# Tuning a minibinder against an Asgard thioredoxin-like protein

Target, a thioredoxin-like fold domain-containing protein from the Asgard group (possibly just one domain of it): MRLELLLAAPPTRRCKALEEMFKQFVSENPKLKLDIYYAGTACSIPTTRGFKKTINKTIKIPMAFINGKPIPKELHNDIEKIRAILSEEFSKGESNWDD

Starting binder, 92 residues: GRIEVEPDMDPAEIMSAAMPFLGFEPPPDPEERERQIDRKYEEMMRMLERQAEEGENPELDEEVIERIARRDFRRYMRAVIRFVRERRRAQQ

The predicted pose of the binder on its target:
Amino acid sequence: MRLELLLAAPPTRRCKALEEMFKQFVSENPKLKLDIYYAGTACSIPTTRGFKKTINKTIKIPMAFINGKPIPKELHNDIEKIRAILSEEFSKGESNWDD
Amino acid sequence: GRIEVEPDMDPAEIMSAAMPFLGFEPPPDPEERERQIDRKYEEMMRMLERQAEEGENPELDEEVIERIARRDFRRYMRAVIRFVRERRRAQQ
Repeated sequence: MRLELLLAAPPTRRCKALEEMFKQFVSENPKLKLDIYYAGTACSIPTTRGFKKTINKTIKIPMAFINGKPIPKELHNDIEKIRAILSEEFSKGESNWDD
Repeated sequence: GRIEVEPDMDPAEIMSAAMPFLGFEPPPDPEERERQIDRKYEEMMRMLERQAEEGENPELDEEVIERIARRDFRRYMRAVIRFVRERRRAQQ
């Protein structure tokens, strides 16, 4: 499962909370990949097509993506709901973790 | 590109959302750097004002835009530069 975060540079309090939760989730699940992008800085990490499509249309900071699909924007301030979505997607197994 | 804004967003979050569309590569000369920052401020303000006038994001209004002052943008951009330098040092 590939996770992408688009955060403020430097990160705001909201960005830090989201980053810490994602890092903790990945630390507990070693097959996961987490990429963190700080808006306005050079990006050397390849992005998913879904990330590129989304940021070319509309950007809201912070943003989170699971397998190149944005988590609903209205949930970005709800860490507990986002963690539940991560757990649900993880439980679906590796065959469902494609970009 | 467009920025989605909510009334409770930190100005730094708004400015950060604009940065992928503005680009920024600071020169080493401090005086030239400040001039480039001022040009980027003007670019950002034009972008936000155009988007507010087009009405596609009703939360992006003049009050939200006016929370972003030239002084605050300069402070933000200097914080970005420090942040990038710290990340590069940590990777060495």

The site consisted mostly of target loops: Ala8 to Thr12, Ala39 to Thr41 and Thr58 to Ile61, bordered by Tyr38, Arg14 and Lys73. The binder met it with its N-terminal loop and helices 1 and 3. All structures and outcomes here came from computed models and interface scores, with nothing measured in the lab.

Each mutant was built on the baseline, meaning the best design up to that point, and compared with it.

## 1. M9K+E13K+Y76F

With M9K+E13K+Y76F, predicted binding was far weaker. Binder Glu13, in helix 1, had hydrogen-bonded to target Thr12 and packed against Thr12 and Ile61, while binder Met9 and Tyr76 had only grazed the target. The mutant could not be placed reliably. Putting two lysines near target Arg14 may have caused repulsion, though the three changes could not be separated.

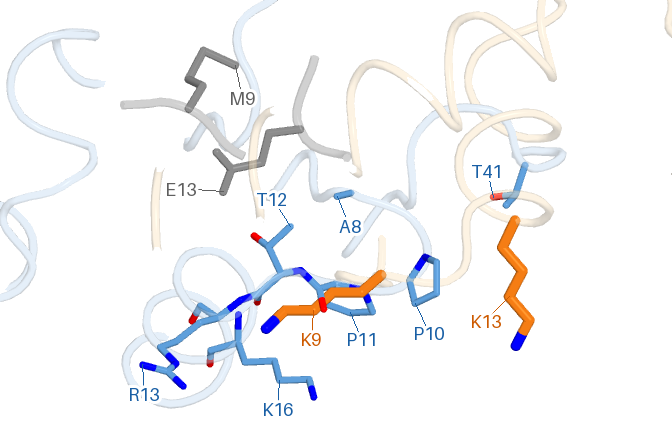
E13K and M9K overlaid on the earlier pose near target Pro11, Thr12 and Arg13, with old side chains gray, new ones orange and target residues blue. In every panel, a dashed line is a polar contact in that particular model; the discussion ignores those that don't recur across predictions.

## 2. F21Y+R33Q+V80K

F21Y+R33Q+V80K ranked higher and became the baseline. In binder helix 1, Tyr21 kept the packing that phenylalanine had made on target Ile59, and added a hydrogen bond to the backbone of target Ile55. A hydroxyl can do this without giving up the ring. In helix 3, Lys80 packed on target Ala9, which the shorter valine had hardly reached. Binder position 33 stayed out of contact. Either new interaction could have contributed.

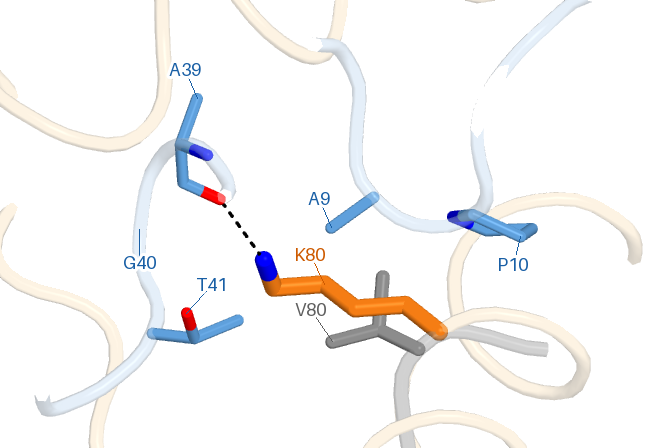
V80K beside target Ala9, Pro10 and Ala39 to Thr41.

## 3. P26V+D72E

Predicted affinity rose with P26V+D72E, and both changes were carried forward. Neither binder position, 26 in a loop or 72 in helix 3, had a lasting target contact before or after. Elsewhere, binder Asp8 gained a backbone hydrogen bond to target Arg14 and lost a hydrogen bond to target Asn77, while binder Glu4 stopped packing on target Lys73. That exchange did not clearly explain the gain.

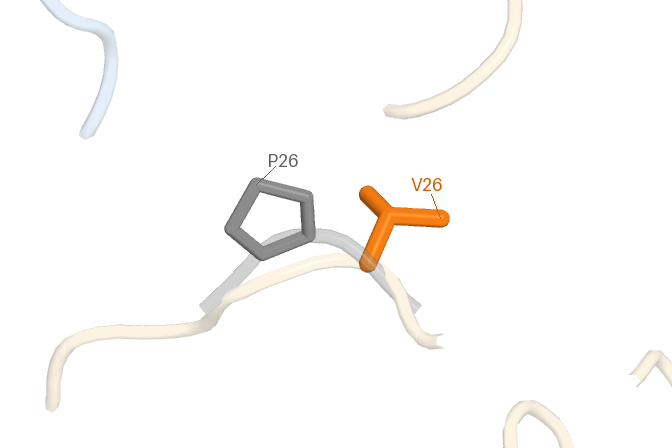
P26V, with no target residue near enough to draw.

## 4. M45K+E59G

M45K+E59G left predicted affinity about level, so the baseline stayed. Both binder positions, in helix 2 and a loop, remained off the interface. Binder Arg2 lost its packing on target Thr58, and the backbone hydrogen bond from binder Asp8 to target Arg14 disappeared, apparently at little cost.

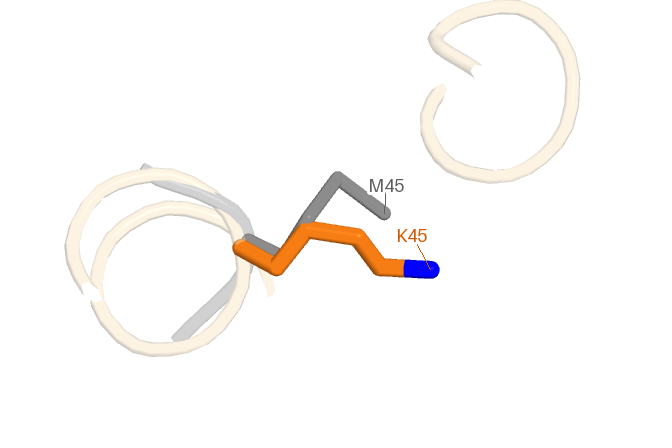
M45K, with no target residue within drawing range.

## 5. A12G+E66R

The A12G+E66R mutant roughly tied with the baseline and was not kept. In binder helix 1, position 12 only brushed target Ala8 and Thr12 as either alanine or glycine, so the methyl group probably added little. The charge reversal at binder position 66 was away from the target. A new hydrogen bond from binder Tyr76 to the backbone of target Ala9 brought no net benefit.

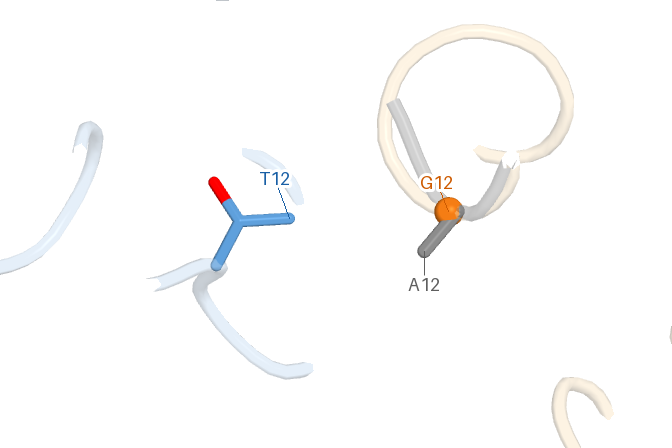
A12G next to target Thr12.

## 6. E13K+F83W

For E13K+F83W, predicted affinity fell steeply. In the baseline, binder Glu13 formed a salt bridge with target Arg14 alongside its Thr12 and Ile61 contacts. Binder Phe83, in helix 3, lay against target Ala9, Pro10, Pro11 and Tyr38, a nonpolar surface well suited to a ring. No dependable pose emerged for the mutant. Lysine could not have kept the salt bridge, and tryptophan may have fitted the surface poorly; either could account for the drop.

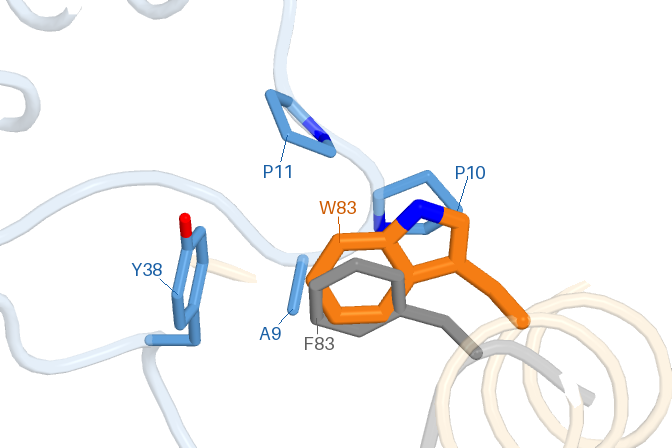
F83W by target Ala9, Pro10, Pro11 and Tyr38.

## 7. K80Y+R87N

K80Y+R87N ranked about the same as the baseline, which was retained. Like lysine, binder Tyr80 packed on target Ala9 and hydrogen-bonded to the Gly40 backbone, though its other packing moved from Gly40 to Thr41. A long side chain with a donor at its tip seemed to serve in either form.

Binder Asn87 scarcely reached target Tyr38, where arginine had packed. Binder Val84 left target Thr41 and binder Asp8 lost its backbone bond to target Arg14, while binder Tyr76 gained a bond to the target's Ala9 backbone. These shifts were either minor or offset one another.

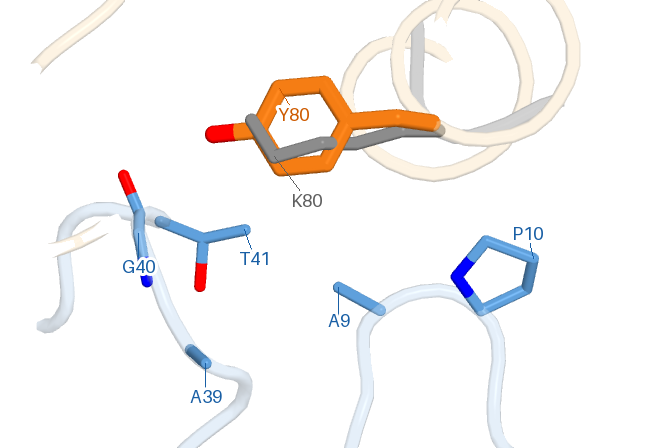
K80Y alongside target Ala9, Gly40 and Thr41.

## 8. D8H+E13Q

D8H+E13Q was markedly inferior by the score. Binder Asp8, in the N-terminal loop, and Glu13 had both formed salt bridges with target Arg14. His8 made no sustained contact, and Gln13 merely skimmed Arg14, without the old Thr12 and Ile61 contacts. Binder Asp10 also came off target Thr12. Since glutamine is nearly the same shape as glutamate, lost negative charge was a likely cause, although the share of each position was unknown.

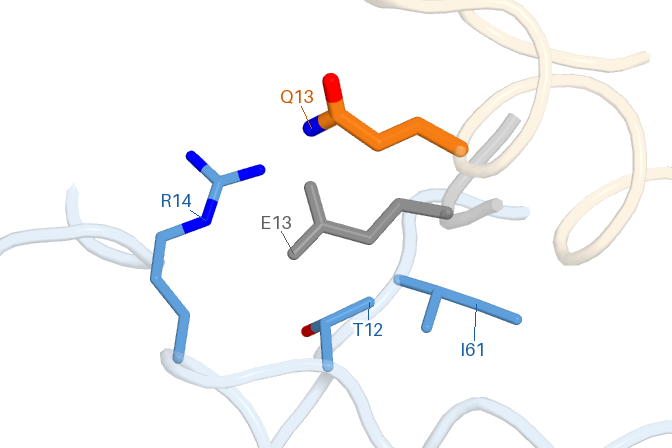
E13Q near target Thr12, Arg14 and Ile61.

## 9. P27G+A69L

Predicted binding was stronger with P27G+A69L, making it the new baseline. Neither the binder's loop position 27 nor its helix 3 position 69 held a target contact, before or after. However, binder Tyr21 gained a hydrogen bond to the backbone of target Ile59, and binder Lys80 gained one to that of target Ala39.

In exchange, binder Lys80 stopped packing on target Ala9, binder Arg2 came off target Thr58, and binder Asp8 lost its backbone bond to target Arg14. A more flexible loop or altered helix packing may have reseated the binder, but any such effect was indirect.

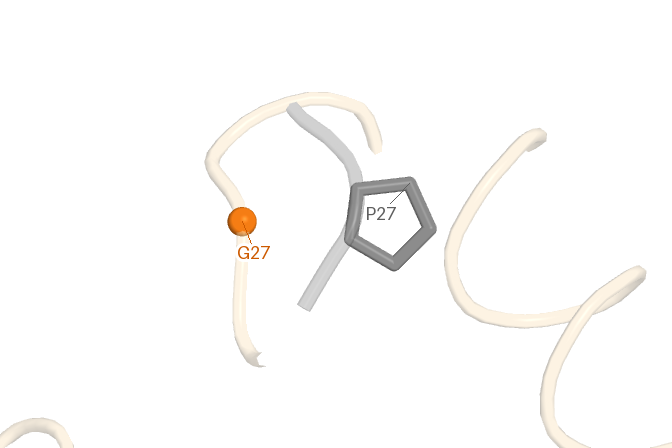
P27G with the old binder overlaid on the new pose and no target residue close enough to show.

## 10. E4M+F83L

Predicted affinity decreased sharply with E4M+F83L. Binder Glu4, in the N-terminal loop, had paired backbone to backbone with target Ile59, packed on Lys60 and Lys73, and formed a salt bridge with Lys73. The mutant's position on the target was uncertain. Methionine offered no charge for those lysines, and leucine at binder position 83 offered no flat ring for the target's prolines, so there were two plausible causes.

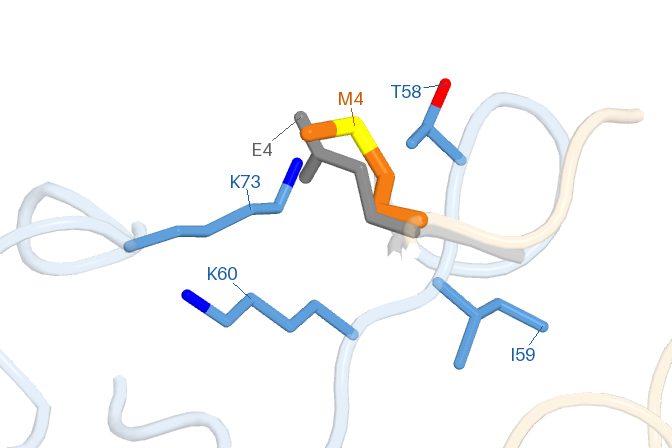
E4M beside target Ile59, Lys60 and Lys73.

## 11. E4V+D10L+F83I

E4V+D10L+F83I ranked far lower. The changes removed the binder acid paired with target Lys73, the loop aspartate resting on target Thr12, and the ring covering target Pro10 and Pro11. With no trustworthy pose, the new contacts could not be read. Nonpolar side chains evidently did not make up for the combined losses.

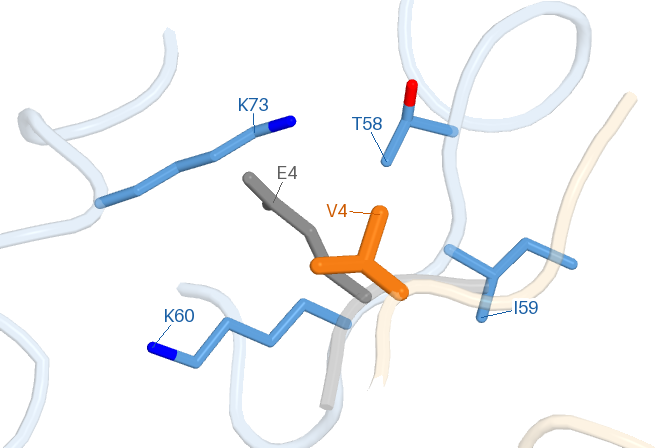
E4V facing target Thr58 to Lys60 and Lys73.

## 12. D8W+A79W+F83V

Predicted binding was much weaker for D8W+A79W+F83V. Binder Trp8 only grazed target Arg14 and Asn77, in place of the Arg14 salt bridge. In binder helix 3, Trp79 packed on target Ala9 as well as Pro10, which alanine had already reached, but Val83 lost hold of the target. Binder Pro20 and Arg87 also came away from target Ala39 and Tyr38, respectively. A ring one turn away apparently could not compensate for losing both Phe83 and the acid.

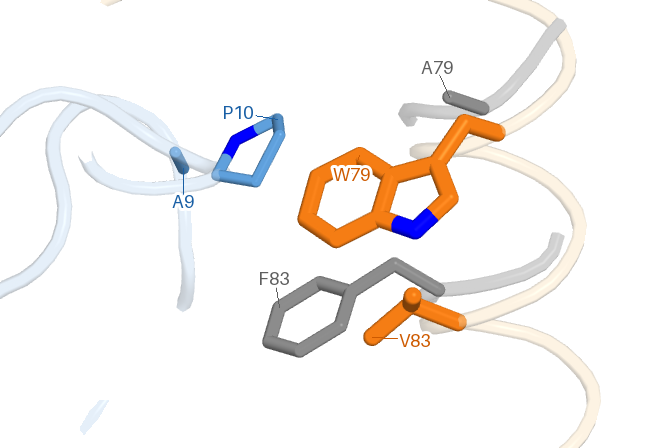
F83V and A79W near target Ala9 and Pro10, with the old binder overlaid on the new pose.

## 13. E4Q+E13M+A79V

The E4Q+E13M+A79V mutant was far inferior by the score, and its binding mode was unresolved. It neutralized the binder glutamates that had paired with target Lys73 and Arg14, and enlarged the binder alanine touching target Pro10. Binder Phe83 was intact, so that ring alone was not enough. Lost charge pairing was a reasonable explanation, though crowding by valine could not be excluded.

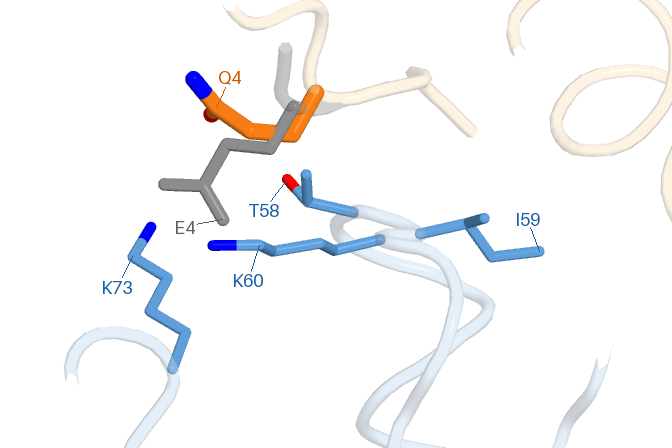
E4Q next to target Ile59, Lys60 and Lys73.

## 14. P11L+S16A+Y21L

With P11L+S16A+Y21L, all in binder helix 1, predicted affinity fell a long way. Binder Ala16 still packed on target Ala8 and also reached Ile61, but lacked serine's hydrogen bond to the Ala9 backbone. Binder Leu21 kept packing on target Ile59 but lost the bonds to the Ile55 and Ile59 backbones. Binder position 11 remained out of contact, and binder Asp10 left target Thr12. Packing seemed a poor substitute for the two hydroxyls.

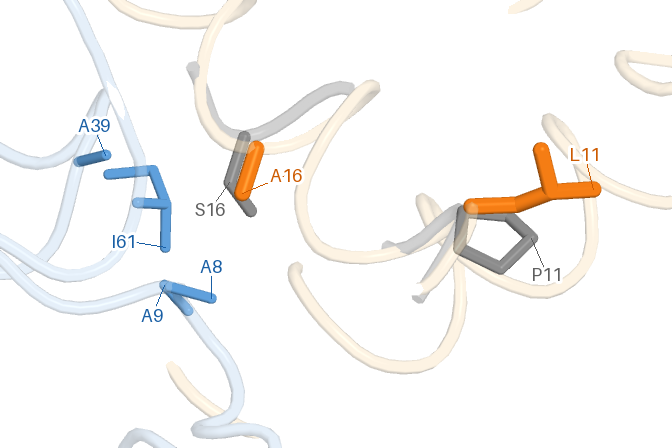
S16A and P11L with target Ala8, Ala9, Ala39 and Ile61.

## 15. Y21M+F83V+V84Q

Y21M+F83V+V84Q ranked well below the baseline. It removed the binder's rings at target Ile59 and at the Pro10 patch, and put a polar amide where binder Val84 had packed on target Thr41. The model gave no credible placement, so the loss could not be assigned to any one change.

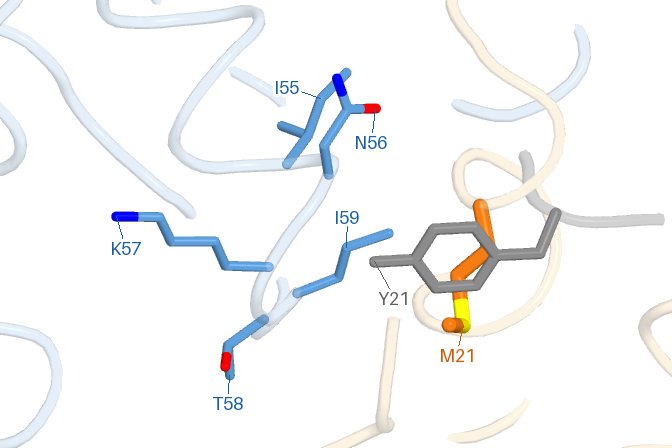
Y21M along target Ile55 to Ile59.

## 16. Y21L+Q51E+P58R

Predicted affinity decreased greatly with Y21L+Q51E+P58R. Binder Leu21 made only glancing contact with target Ile59 and neither of tyrosine's hydrogen bonds. Binder positions 51 and 58 stayed off the interface, which made Y21L the likeliest cause, although distant changes had mattered before.

Binder Lys80 lost its bonds to the target's Ala39 and Gly40 backbones, and binder Pro20 left Ala39. New packing of binder Glu13 on target Arg14 and binder Ala17 on target Ile61 did not compensate, nor did a backbone bond between binder Val26 and target Gly40.

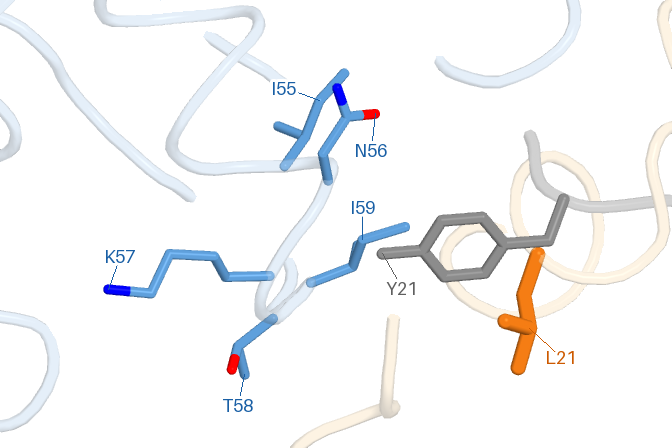
Y21L beside target Ile55 to Ile59.

## The best design

Mutant 9 was the best overall, carrying F21Y+P26V+P27G+R33Q+A69L+D72E+V80K. It ranked far higher than the starting binder, and its interface was predicted with confidence.

Final sequence: GRIEVEPDMDPAEIMSAAMPYLGFEVGPDPEEQERQIDRKYEEMMRMLERQAEEGENPELDEEVIERILRREFRRYMRAKIRFVRERRRAQQ

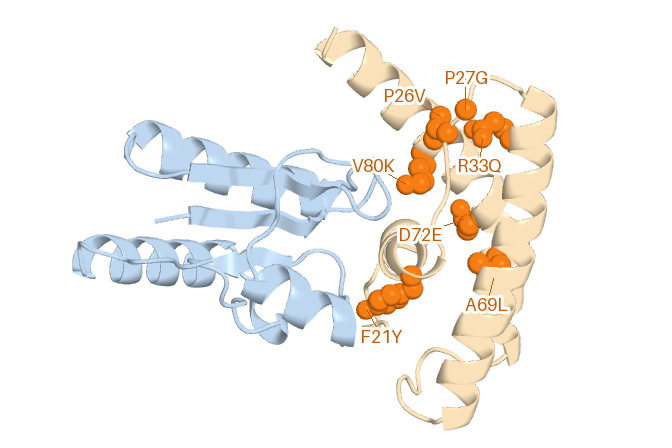
The whole final complex, with the target pale blue, the binder pale orange and side chains that differ from the start as orange spheres.

## What this target wants from a binder

The predictions favored acids facing the target's basic residues: binder Asp8 and Glu13 at Arg14, Glu4 at Lys73, and Glu6 at Lys60. Binder Arg2 and Glu4 also paired through their backbones with the target's Lys57 to Ile59 stretch.

On the nonpolar patches, the models favored binder Phe83 over target Ala9 to Pro11 and Tyr38, and binder Ala17, Pro20 and Tyr21 around target Ile59. Exposed target backbone suited hydrogen-bonding side chains: binder Tyr21 at Ile55 and Ile59, Ser16 at Ala9, and Lys80 at Ala39 and Gly40, with tyrosine also tolerated at position 80.

The predictions argued against removing the acids at binder positions 4, 8 and 13, replacing Phe83 with tryptophan or an aliphatic residue, and giving up the ring at position 21. Every such mutant ranked far lower, although each carried several changes, so no single substitution was tested alone.